The surface this binder covers is largely helical, with a hydrophobic stretch edged by charged side chains and a neighbouring patch of aromatic ones. It belongs to a Mab-21-like HhH/H2TH-like domain-containing protein from birds (Neognathae).

Target sequence: MIKRIDLGYFPRGCSPWDRFMVLVAVPPEGPVENLWLESFYRAEVSRLKELDAADSGARQLCLRILNGACKRQPRLHKLGGSPVTHLILHLSDTTSDWAQESLADRFQQVLEELVASLEKGVLPCYFNPKINLFSGLLEEEIDEMGFVLYRAITEPEVLLK

Starting 91-residue minibinder: GLSKYKKVFDTLLEDEVKENLKMLKKVFKGKKPKEIVEAFDRNMNVNKFSKASQKRYKKLAKKLKKTDPDDEEAQDKILKEIAKIFDEEAQ

The binder's first helix runs past the target's Ile65, Phe107 and Leu160, and joins its second and fourth helices around the target's Trp17 and Phe20. Every structure and binding outcome here comes from computation, not measurement. Each step makes substitutions in the binder and is compared with the baseline, the best design so far.

## Both ends of the chain

What happens with Tyr5Val, Phe86Met, Asp87Tyr and Ala90Met together? The variant is predicted to bind worse, and cannot be placed reliably. In the baseline, Tyr5 lies against the target's Phe107 and Pro156, and Phe86 against its Trp17. Removing these rings may cost hydrophobic contact, though no substitution can be singled out.

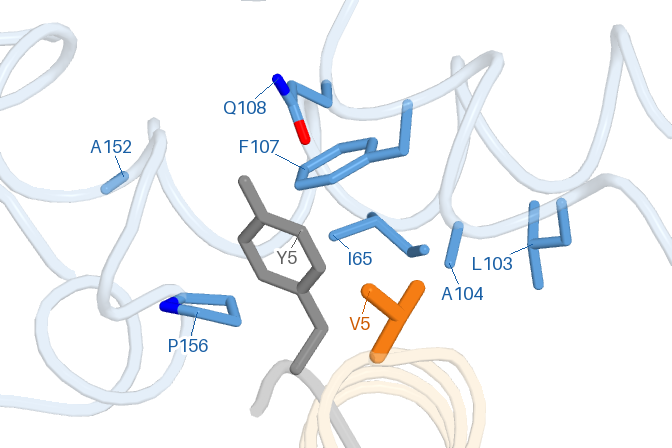
Tyr5Val near the target's Phe107, Gln108 and Pro156, with the old side chain gray, the new one orange and target residues blue. Throughout, dashed lines are the polar contacts of just the one model drawn; a bond that most other predictions lack is treated as absent in the text.

## The first turn

Do Leu2Asn and Lys4Ala matter? Predicted affinity hardly moves, so the baseline stays. Position 2 only grazes the target either way. Ala4 gives up lysine's hydrogen bond to the target's Ile153 backbone and touches its Pro156, suggesting that bond is dispensable.

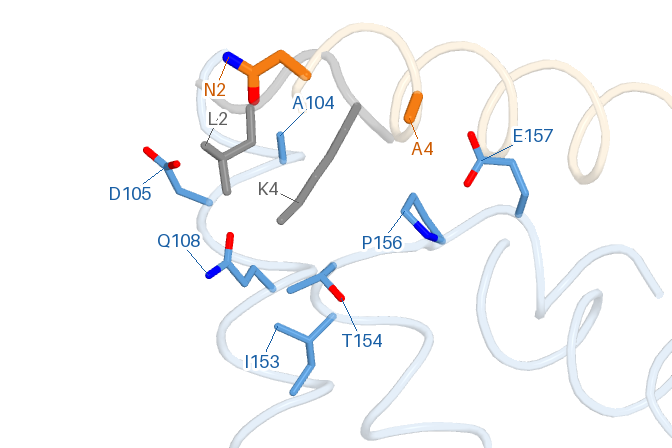
Lys4Ala and Leu2Asn near the target's Ala104, Ile153 and Pro156.

## Isoleucine twice

How about Val27Ile with Ala83Ile? Predicted affinity rises, and both enter the baseline. Val27 meets only the target's Val24, whereas Ile27 also reaches its Met21 and Ala25. Position 83 stays against the target's Trp17. Larger aliphatic side chains plausibly bury more of this greasy patch.

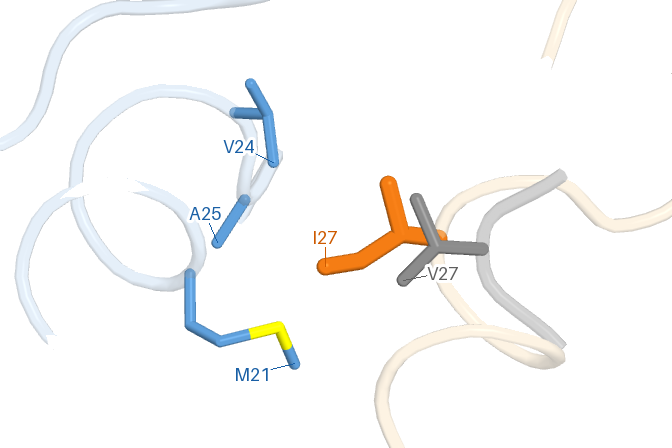
Val27Ile beside the target's Met21, Val24 and Ala25.

## A hydroxyl and a charge

What follows from Tyr5Phe and Glu19Gln? The pair is predicted to bind about as well, and is not kept. Phe5 loses tyrosine's hydrogen bonds to the target's Gln108 and Ile153, but keeps its hydrophobic neighbours and adds Leu111. Gln19 forfeits a salt bridge to the target's Lys71. The ring seems to matter more than these polar links.

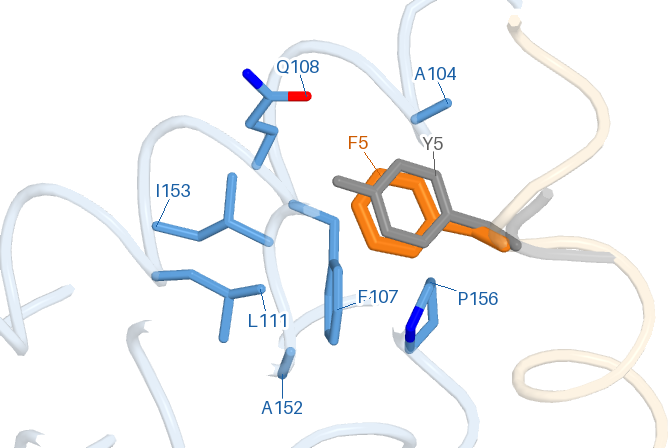
Tyr5Phe among the target's Phe107, Gln108 and Leu111.

## Positions 8 and 91

And Val8Trp with Gln91Glu? Predicted affinity falls sharply, leaving no trustworthy pose. Val8 nestles against the target's Pro156, Glu157 and Leu160, while Gln91 is peripheral here. Tryptophan may simply be too large for valine's place.

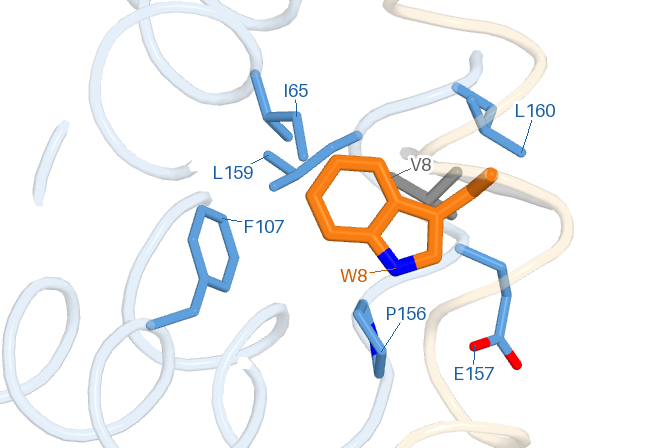
Val8Trp near the target's Pro156, Glu157 and Leu160.

## Serine and isoleucine

Where do Tyr5Ser and Met23Ile lead? To a design predicted to bind far worse, with an uncertain placement. Met23 touches the target's Met21 in the baseline, and that contact could matter. Serine, like valine earlier, also cannot span the surface that a ring covers at position 5.

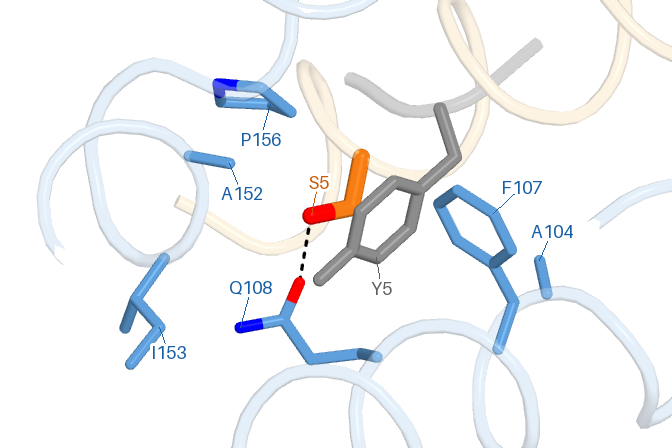
Tyr5Ser near the target's Ala104, Phe107 and Gln108.

## Valine twice

What do Ile27Val and Asn43Val do? Predicted affinity is essentially unchanged, and the baseline stands. Val27 retains only the target's Met21, while Val43 extends from the target's Phe20 to its Leu23 and Val24. Gain and loss may cancel, or position 27 may matter little.

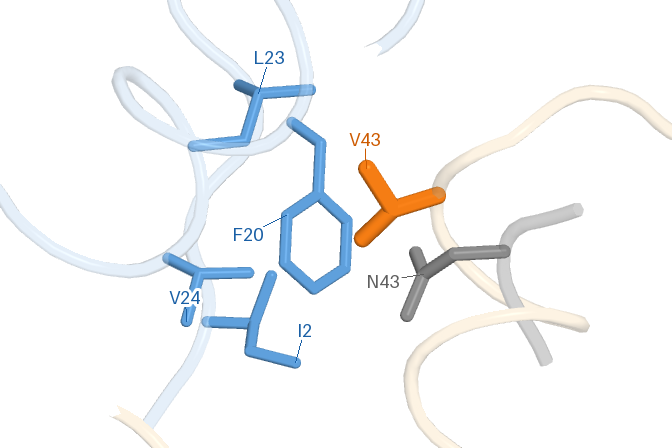
Asn43Val beside the target's Phe20, Leu23 and Val24.

## Across three helices

Consider Leu13Glu, Asn20Tyr, Met44Val and Leu79Phe: what is the result? Binding is predicted to be much worse, with no dependable pose. Glutamate puts a charge where Leu13 meets the target's Leu61 and Ile65, and valine shortens a side chain touching its Pro16, Trp17 and Phe20. Either could hurt, as could the other substitutions.

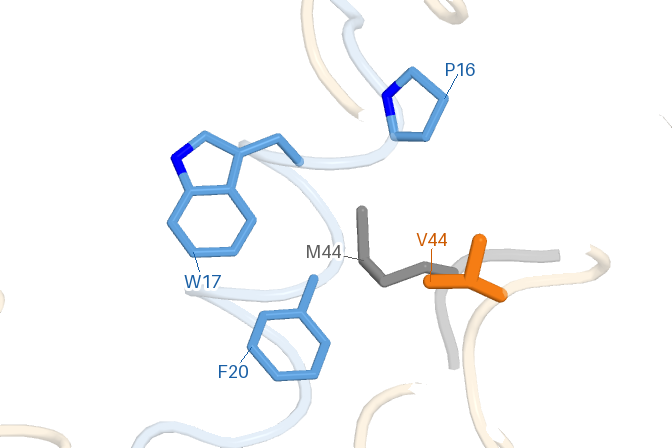
Met44Val, laid onto the baseline's pose, near the target's Pro16, Trp17 and Phe20.

## Moving a phenylalanine

What comes of Phe9Val with Met44Phe? Predicted affinity falls. Phe9 touches the target's Ile65, Leu103, Ala104 and Phe107, but valine reaches only Ile65, probably leaving a gap. Phe44 keeps the target's Trp17 and Phe20 but loses its Pro16.

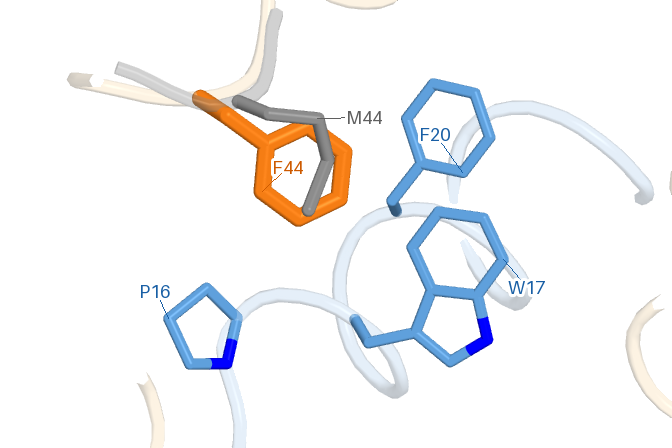
Met44Phe beside the target's Pro16, Trp17 and Phe20.

## Positions 20 and 87

What if Asn20Tyr is paired with Asp87Asn? This design is predicted to bind better and becomes the baseline. Tyr20 trades a hydrogen bond with the target's Arg12 for contact with its Leu7 and Met21, while staying on Trp17. Asn87, marginal as aspartate, hydrogen-bonds to the target's Trp17 and, through backbone, its Arg64. Either may help, and tyrosine alone seems unlikely to explain its earlier combination's fall.

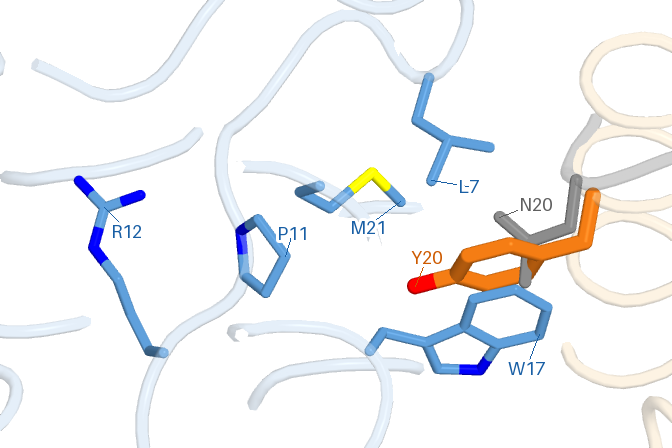
Asn20Tyr among the target's Leu7, Arg12, Trp17 and Met21.

## Changing side-chain sizes

How do Phe9Leu, Glu16Asp, Tyr20Asn and Met44Tyr fare? Predicted affinity drops steeply, and the binder shifts. Leu9 keeps phenylalanine's partners, but the shorter Asp16 loses the salt bridge to the target's Arg64. Asn20 lets go of the target's Leu7 and Met21, and Tyr44 of its Pro16. These losses may add up.

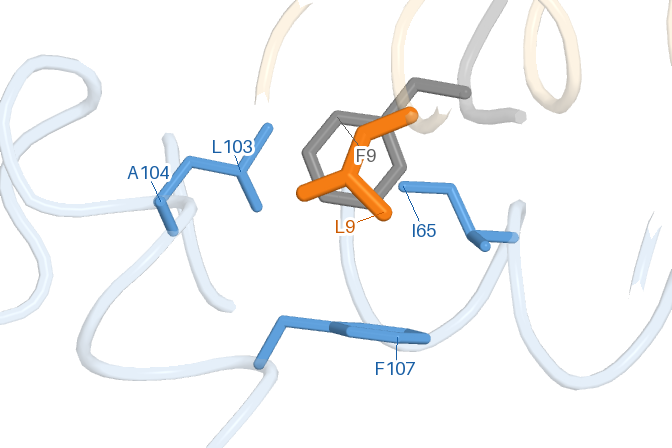
Phe9Leu among the target's Ile65, Leu103, Ala104 and Phe107.

## Helices and loops

What about Tyr20Gln, Ala39Val, Asn45Asp and Ala90Pro? Predicted affinity rises, and all four join the baseline. Val39 reaches the target's Phe20, and Asp45 turns a glancing contact with its Arg19 into a salt bridge. These gains may outweigh the retreats: Gln20 keeps only the target's Trp17, and Pro90 leaves its Ser15.

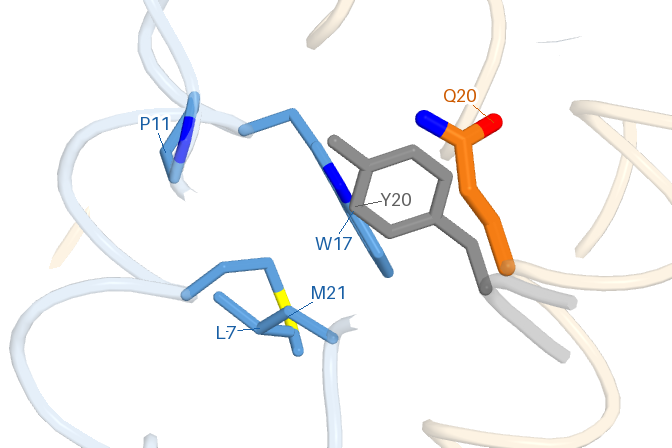
Tyr20Gln near the target's Leu7, Trp17 and Met21.

## Rings, an amide and a leucine

What is the effect of Tyr5Phe, Gln20Asn, Lys31Leu and Met44Trp? The variant is predicted to bind worse. Phe5 behaves as before, Asn20 hydrogen-bonds to the target's Trp17, and Leu31 makes no lasting contact. Trp44 leaves the target's Phe20 for its Trp17 and Arg19, and Asp45's salt bridge disappears. The bulky ring may disturb this corner.

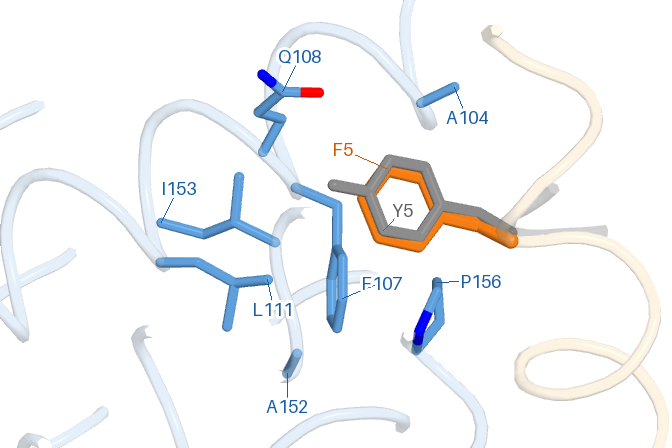
Tyr5Phe beside the target's Phe107, Gln108 and Leu111.

## Three smaller, one larger

How does the binder respond to Leu2Val, Glu16Asp, Met23Ala and Met44Phe? Predicted affinity declines. Val2 is marginal, and Asp16 this time keeps the bridge to the target's Arg64. Ala23 gives up methionine's close contact with the target's Ile5 and Leu7. Phe44 adds the target's Trp17, but Asp45's bridge vanishes again. Both losses are plausible causes.

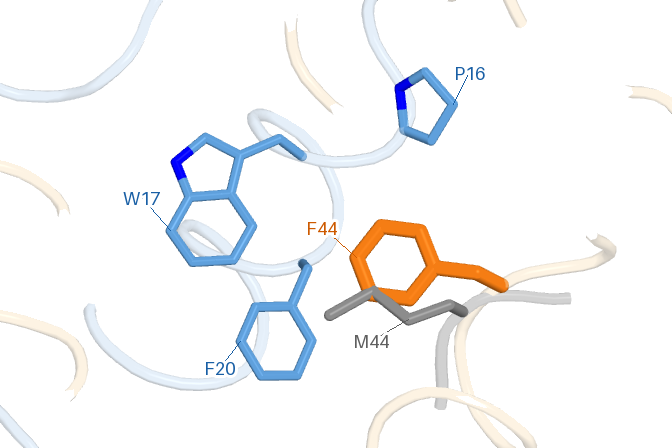
Met44Phe near the target's Pro16, Trp17 and Phe20.

## An acid and an indole

What do Leu13Asp and Ile27Trp bring? The pair is predicted to bind far worse. Asp13 forms salt bridges with the target's Arg12 and Arg64 but abandons its Leu61 and Ile65. Trp27 swaps the target's Ile5 for its Phe20. New charge pairs apparently cannot repay the lost aliphatic contacts.

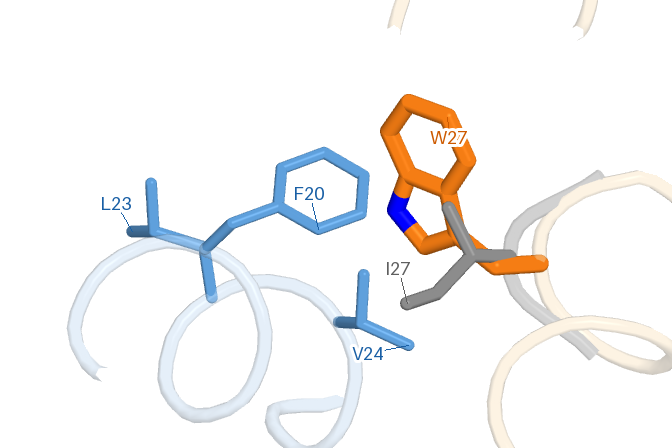
Ile27Trp by the target's Phe20, Leu23 and Val24, with the old binder laid onto the new pose.

## Polar side chains

What happens with Phe9Gln, Leu24Lys, Ile27Arg and Asp45Glu? Predicted affinity plunges, and the pose moves. Gln9 loses the target's Ala104 and Phe107, Lys24 leaves its Trp17, Arg27 leaves its Ile5 and Val24, and Glu45 misses its Arg19. Polar groups are costly to bury, which probably disfavors them on these hydrophobic surfaces.

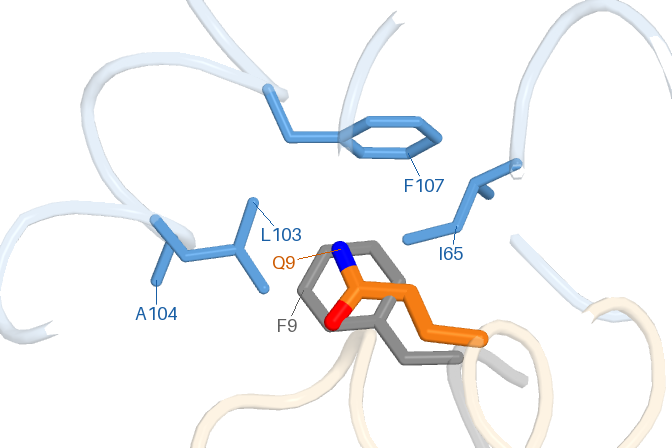
Phe9Gln near the target's Ile65, Leu103, Ala104 and Phe107.

## What the target wants

The best design carries Asn20Gln, Val27Ile, Ala39Val, Asn45Asp, Ala83Ile, Asp87Asn and Ala90Pro. It is predicted to bind far better than the start, with a confidently modelled interface.

Its sequence: GLSKYKKVFDTLLEDEVKEQLKMLKKIFKGKKPKEIVEVFDRNMDVNKFSKASQKRYKKLAKKLKKTDPDDEEAQDKILKEIIKIFNEEPQ

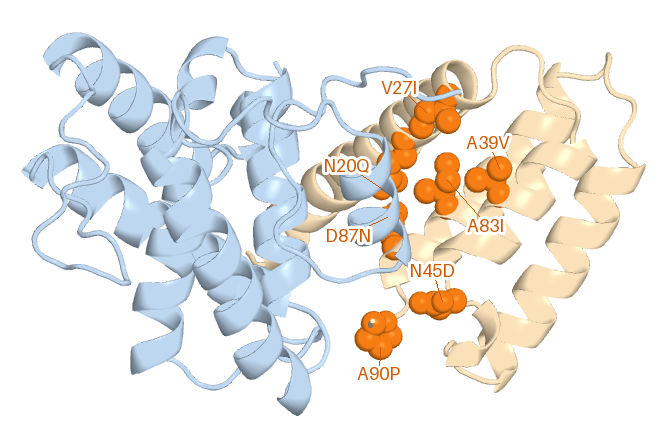
The final complex, target pale blue and binder pale orange, with side chains that differ from the start as orange spheres.

Along the binder's first helix, the predictions favor rings at positions 5 and 9 against the target's Phe107, a compact Val8, and Leu12 and Leu13 on its Ile65. Around the target's Trp17 and Phe20, they favor hydrophobic binder residues: Leu24, Phe28, Val39, a flexible Met44, Ile83 and Phe86, with Met23 and Ile27 nearby. Binder acids suit the edges, where Asp15, Glu16 and Asp45 meet the target's Arg72, Arg64 and Arg19.

Since substitutions always come in groups, individual preferences remain inferences. The predictions argue against small side chains at binder positions 5 and 9, tryptophan at 8 or 27, rings at 44, and charges at 13, 24 or 27.